# Designing a minibinder for a Tlde1 domain-containing protein

The target is a Tlde1 domain-containing protein from Pseudomonadota.

Target sequence: MWIYSQALGTIYRQSVVGDKPTAMEAGYAGGGAGLNNPDMQCLEDTGPIPRGDYVIGAPVVGPTDYALPLIPKPGTDVCNPPRKNFYIHGDYKRTEPPRRTGAASHGCIVMSRATRQNIWESGDTDLRVVDYSV

Starting binder sequence: QLTLEEKFEKVLKDEIFQDNVKLFLKQLKKVVKEELESGSEDALKAIIEYAIFQGQPLINYFYNKYLKQ

Modelled complex:
């Protein structure tokens, strides 16, 4: 499982259920007042991707190259009206780690190319979005 | 009610704090290396802007968890 903390902007790896998740990279999600703000997840185009469970899809060319689509699982509350079109994608300026040089998120998770490639190559397609920490 | 010293000791022992500080330093080190290799006259500014950008969530997390009480 992969775990994303809205408040810390950190992606974690948990290979075995019950093990302590490993902090892999700190990026960000959301913009303006919504940047890394769990209280604003329902504000369209501003708040971070809503808390819940998602399936990580194969990489596409979307908001950036090697963008990983995120499909909400049944039971994930994506707000009302429903927020859509979630990805793990790159910053406008391709960097490692991600820098907020382009302010590239309207809700999507922004991570480096290396991290996005590692996520997909792991074969683990489960993502859980949480507010603070794991 | 905990003293300031007791709150600070809890922060330093918090595993999430420790892990995210290590991650922050690892990422800052990469940013410093990139800026120095670029030869940019704005390298120091870019490094400082990154440190502020990436440090603020960590400060906010631990303020809310231990200090706001």
């Amino acid at each position: 499982m992969w775990i994303y903390s809205q408040a810390l902007g950190t992606i974690y790896r948990q290979s075995v259920v019950g093990d302590k998740p490993t902090a892999m990279e700190a990026g960000y999600a959301g913009g303006g007042a919504g940047l890394n703000n769990p209280d604003m997840q329902c504000l369209e185009d501003t708040g971070p991707i809503p808390r819940g469970d998602y399936v990580i899809g194969a990489p596409v060319v979307g908001p950036t190259d090697y963008a990983l689509p995120l499909i909400p699982k049944p039971g994930t509350d994506v707000c009302n009206p429903p927020r859509k079109n979630f990805y793990i994608h790159g910053d406008y300026k391709r960097t490692e780690p991600p820098r907020r040089t382009g302010a590239a998120s309207h809700g999507c998770i922004v991570m480096s190319r290396a991290t996005r490639q590692n996520i997909w190559e792991s074969g683990d397609t489960d993502l859980r979005v949480v507010d603070y920490s794991v | 009610q905990l003293t300031l010293e007791e709150k600070f000791e809890k922060v330093l022992k918090d595993e999430i704090f420790q892990d995210n500080v290590k991650l922050f330093l690892k990422q800052l080190k990469k940013v410093v290396k990139e800026e120095l290799e670029s030869g940019s006259e704005d390298a120091l500014k870019a490094i400082i802007e990154y440190a502020i950008f990436q440090g603020q969530p960590l400060i906010n997390y631990f303020y809310n968890k231990y200090l706001k009480q």

All structures and binding outcomes described here are computed predictions, not measurements.

## The target's E96 to R100 loop and its surroundings

Binder A46, in helix 3, only grazes target R99. After A46->E, does the binder bind more or less avidly?

Result: More avidly, the prediction suggests, and this variant becomes the working design. E46 still only grazes R99, while binder Y50 gains contact with that arginine. Binder K30 loses its salt bridge to target E96, and binder Y61 its hydrogen bond to target S133. A negative charge may suit this arginine-bearing loop, but the contacts do not clearly explain the gain.

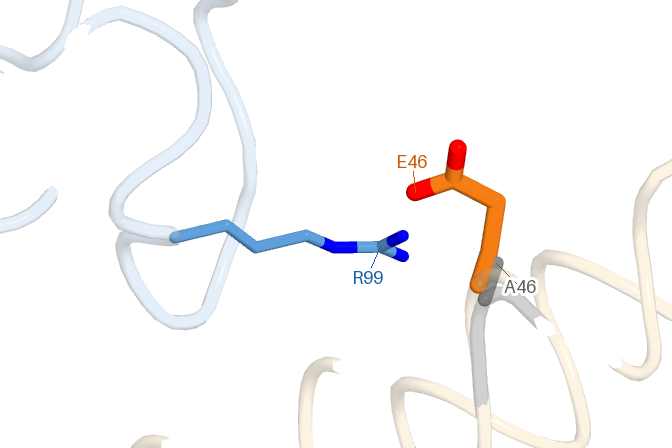
A46->E beside target R99, with the old side chain gray, the new one orange and target residues blue. These views use one predicted model apiece and draw its polar contacts as dashes; some don't hold up in repeat predictions, and the text doesn't count them.

Binder K30, in helix 2, now brushes target E96 and P97. Does K30->E make the binder less effective at binding?

Result: No, it is predicted to be about equally effective, so K30 stays. E30 skims only P97, suggesting that this position is too peripheral for its charge to matter much.

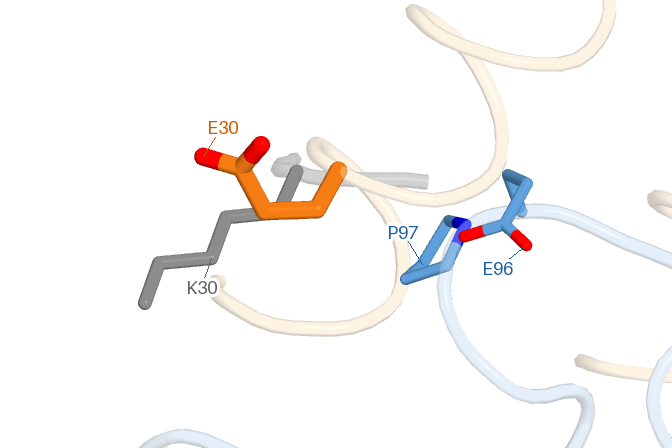
K30->E beside target E96 and P97.

Binder D19, in helix 2, forms a salt bridge with target K20, and binder Y50, in helix 3, rests against target P97 and R99. Any binding penalty from D19->P + Y50->E?

Result: Yes, a predicted penalty, and neither is kept. P19 loses the salt bridge. E50 leaves P97 but forms a salt bridge with target R100, as do binder E46 and E49, while binder N20 and Q54 lose contacts. Proline may disturb the helix, or the tyrosine ring may be missed; this variant cannot separate the two.

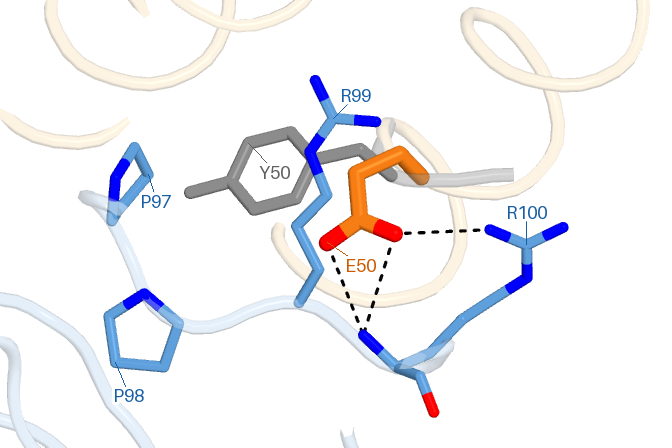
Y50->E with target P97, P98, R99 and R100.

Binder Q27, in helix 2, hydrogen-bonds to the backbone of target A26 and lies against A26 and P97. Binder Q54, in helix 3, also meets A26. True or false: the Q27->N + Q54->K variant binds less tightly than the working design?

Result: True, it is predicted to bind far less tightly, and both glutamines stay. N27 keeps only P97, while K54 holds A26 and adds a hydrogen bond to the backbone of target G27. Asparagine may be too short to reach A26, and lysine's charge may be unwelcome, but neither can be blamed alone.

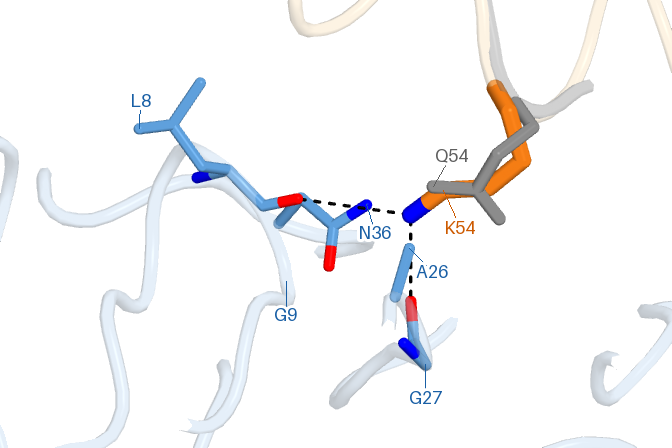
Q54->K with target L8, G9, A26, G27 and N36.

Binder F53, in helix 3, sits against target Y28, L35 and R100. Is binding lower or higher after F53->W?

Result: Lower, as modelled, so F53 remains. W53 touches L35 and R100 but not Y28, and neighboring binder Q54 loses contact with target A26. The bulkier ring may disturb how this stretch of helix sits.

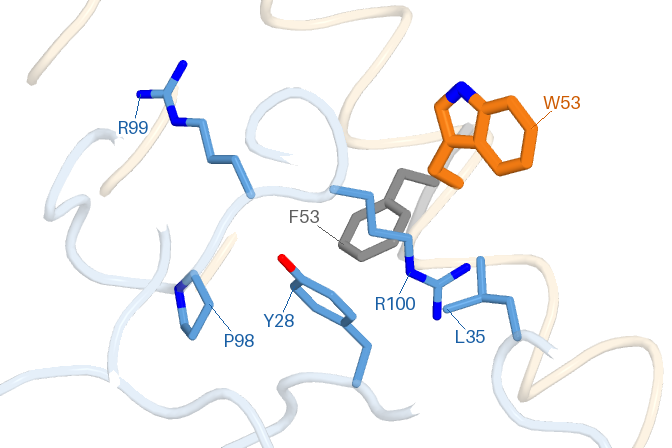
F53->W among target Y28, L35 and P98 to R100.

Binder V31, in helix 2, contacts target P97 and R99. What is the verdict on V31->L: a help, a hindrance or neither?

Result: Neither, really, in the prediction, and V31 stays. L31 touches only P97, and binder E34 and E35 lose their salt bridges to R99, which suggests those bridges contribute little.

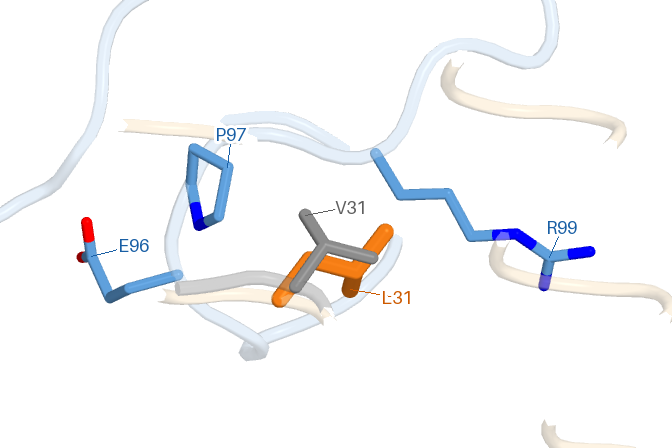
V31->L near target E96, P97 and R99.

## The surface around target L8 and Y132

Binder P57, in helix 3, leans on target L8. After P57->A, is binding more or less avid?

Result: Less avid, by prediction, so P57 is retained. A57 makes only glancing contact with target A7, L8 and N36, and binder Y50 and Q54 each lose a contact. Although alanine usually suits a helix better, the proline ring probably fills this space more fully.

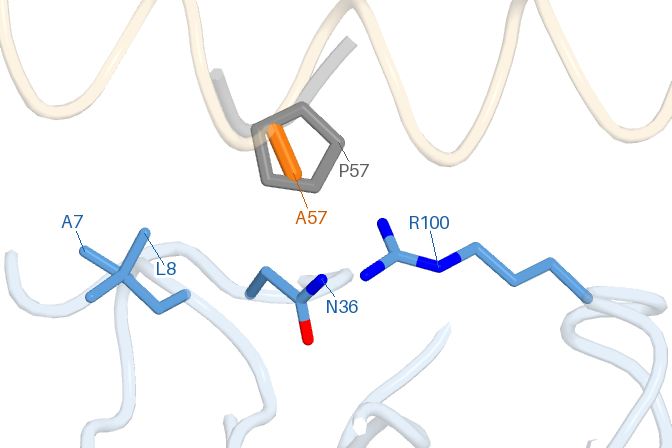
P57->A with target A7, L8, N36 and R100.

In helix 3, binder L44 has no steady target contact, and binder N64 just reaches target Y132. Does L44->I + N64->F render the binder less effective?

Result: No, it is predicted to bind more effectively, and both substitutions enter the working design. I44 also lacks a steady contact, whereas F64 settles against target P38, D39 and Y132. Binder N60 gains hydrogen bonds to the backbones of target A7 and N36. An aromatic ring plausibly suits the proline and tyrosine surfaces, though this variant alone cannot assign credit.

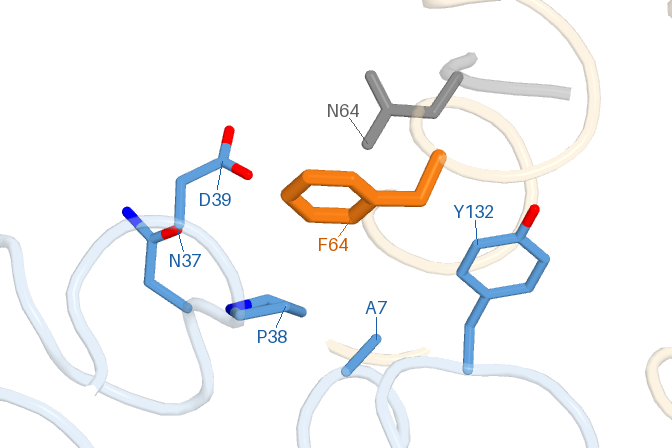
N64->F with target A7, N37, P38, D39 and Y132.

Binder F64 now spans target P38, D39 and Y132. Any penalty from F64->N, with I44 left in place?

Result: Yes, predicted binding weakens, and F64 stays. N64 contacts only Y132, and binder N60 loses its hydrogen bond to target A7. This reversal isolates position 64 and supports phenylalanine as a source of the preceding gain.

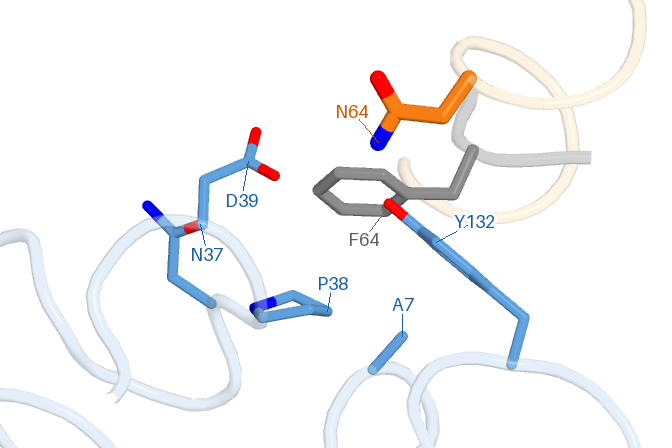
F64->N with target A7, N37, P38, D39 and Y132.

Binder Y61, in helix 3, lies against target L8 and Y132. True or false: the Y61->F variant binds less tightly than the working design?

Result: False, computed binding is roughly equal, and Y61 remains. F61 keeps both contacts, so the hydroxyl group appears dispensable.

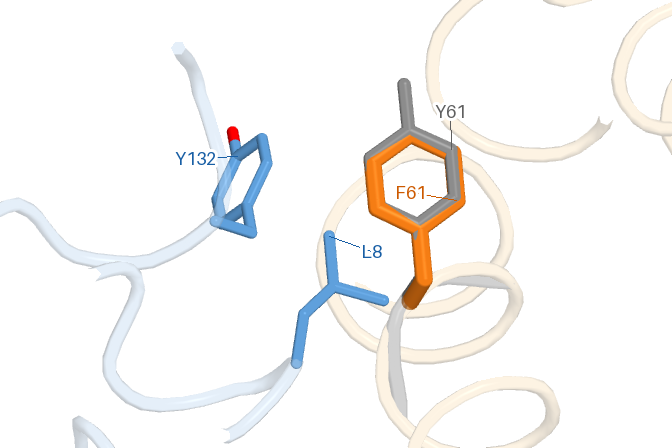
Y61->F beside target L8 and Y132.

Binder N20, in helix 2, touches target L8 and hydrogen-bonds to target T10 and Y12. Is binding lower or higher after N20->Y?

Result: Higher, as predicted, and Y20 joins the working design. It gives up both hydrogen bonds but rests against target L8 and A26, while binder Q54 gains a hydrogen bond to the backbone of target G27. Covering these nonpolar side chains with a ring may be worth more than the polar contacts it replaces.

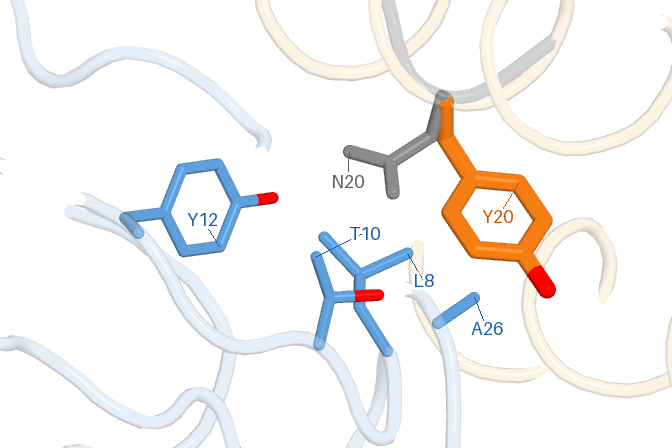
N20->Y with target L8, T10, Y12 and A26.

Binder F64 still covers target P38, D39 and Y132. Is F64->H a help, a hindrance or neither?

Result: A hindrance to predicted binding, so F64 is kept. H64 retains only Y132, and binder N60 loses both backbone hydrogen bonds. Together with the asparagine result, this suggests that the patch prefers a larger, nonpolar ring.

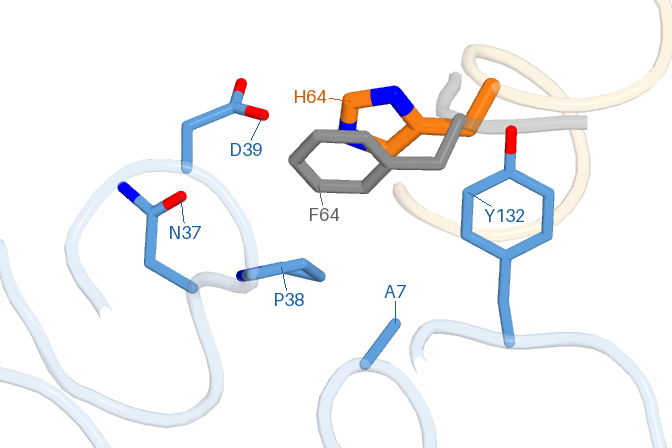
F64->H with target A7, N37, P38, D39 and Y132.

## The target's K20 to Y28 stretch

Binder Q27 touches target A26 and P97 and hydrogen-bonds to the A26 backbone. After Q27->F, does the binder hold on more or less avidly?

Result: Less avidly, the prediction indicates, and Q27 stays. F27 meets target E25 and P97 but cannot supply the hydrogen bond, and binder Q54 loses its hold on target A26 and G27. A bulky ring seems poorly suited to this stretch of backbone.

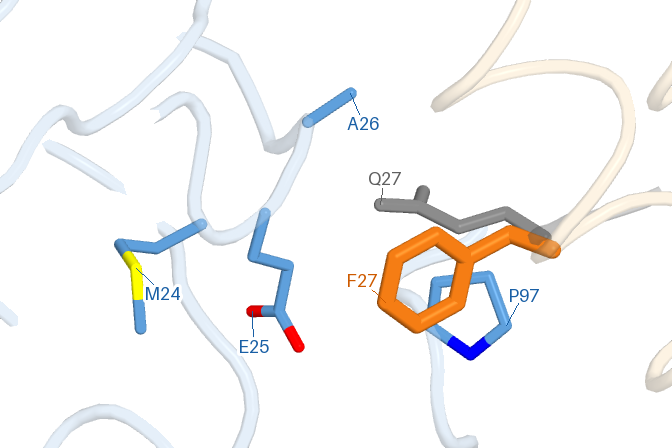
Q27->F with target M24, E25, A26 and P97.

Binder F53 contacts target Y28, L35 and R100. Does F53->Y make binding less effective?

Result: No, it is modelled as about equally effective, and F53 remains. Y53 keeps only R100. Losing Y28 is therefore unlikely to explain tryptophan's earlier penalty by itself, and bulk is the more plausible cause.

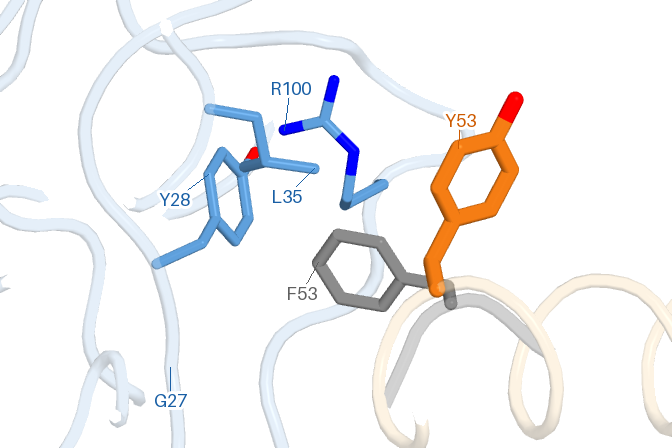
F53->Y with target G27, Y28, L35 and R100.

Binder E15, early in helix 2, lies against target K20 and forms a salt bridge with it. Any binding penalty from E15->P?

Result: None is predicted, and no bonus either, so E15 stays. P15 scarcely reaches K20. The bridge probably adds little, and proline is often tolerated near the start of a helix.

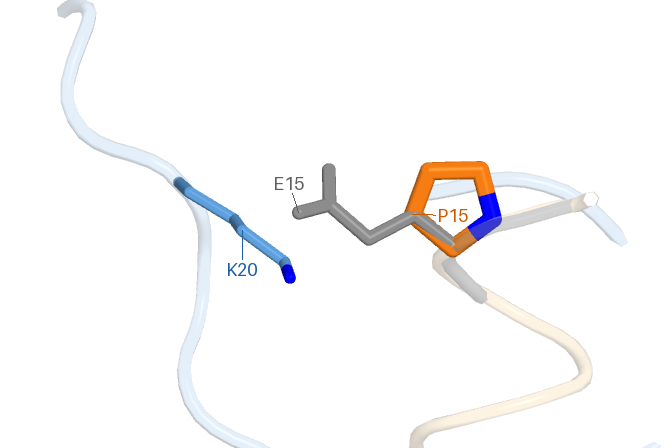
E15->P beside target K20.

Binder Q27 retains its contacts with target A26 and P97, including the backbone hydrogen bond. True or false: the Q27->H variant binds less tightly than the working design?

Result: True, its computed binding is weaker, and Q27 is kept. H27 preserves those contacts and adds target E25, but binder Q54 loses its hydrogen bond to target G27. Bonding to A26 is apparently not enough; glutamine's length and flexibility may let positions 27 and 54 both engage the backbone.

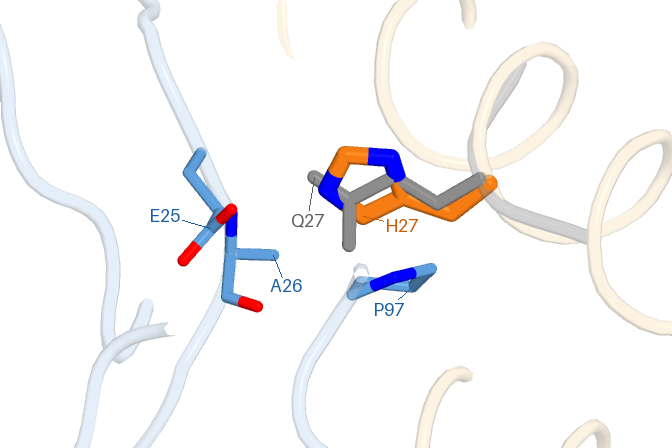
Q27->H with target E25, A26 and P97.

## The whole interface

The best design carries A46->E + L44->I + N64->F + N20->Y. It is predicted to bind far better than the starting binder, with a confidently modelled interface.

Final binder sequence: QLTLEEKFEKVLKDEIFQDYVKLFLKQLKKVVKEELESGSEDAIKEIIEYAIFQGQPLINYFYFKYLKQ

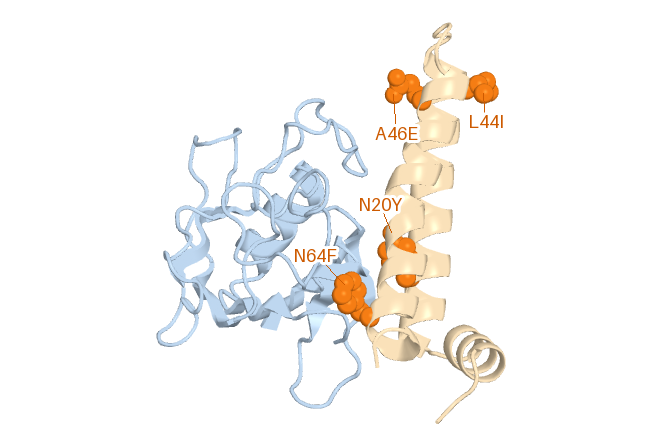
The final complex, with the target pale blue, the binder pale orange and side chains that differ from the start as orange spheres.

What does this target want from a binder? The predictions favor aromatic rings at two binder positions: tyrosine at 20 against target L8 and A26, and phenylalanine at 64 against target P38, D39 and Y132. They also favor proline at 57 beside target L8 and, for less clear reasons, glutamate at 46. In the best design, binder Q27, Q54 and N60 supply hydrogen bonds to the target backbone.

Phenylalanine and tyrosine serve about equally at binder positions 53 and 61, and positions 15, 30 and 31 tolerate the substitutions tried. The predictions disfavor smaller polar residues at 64, rings at 27, tryptophan at 53 and alanine at 57. They also weigh against D19->P + Y50->E, despite its added salt bridges, and most strongly against Q27->N + Q54->K.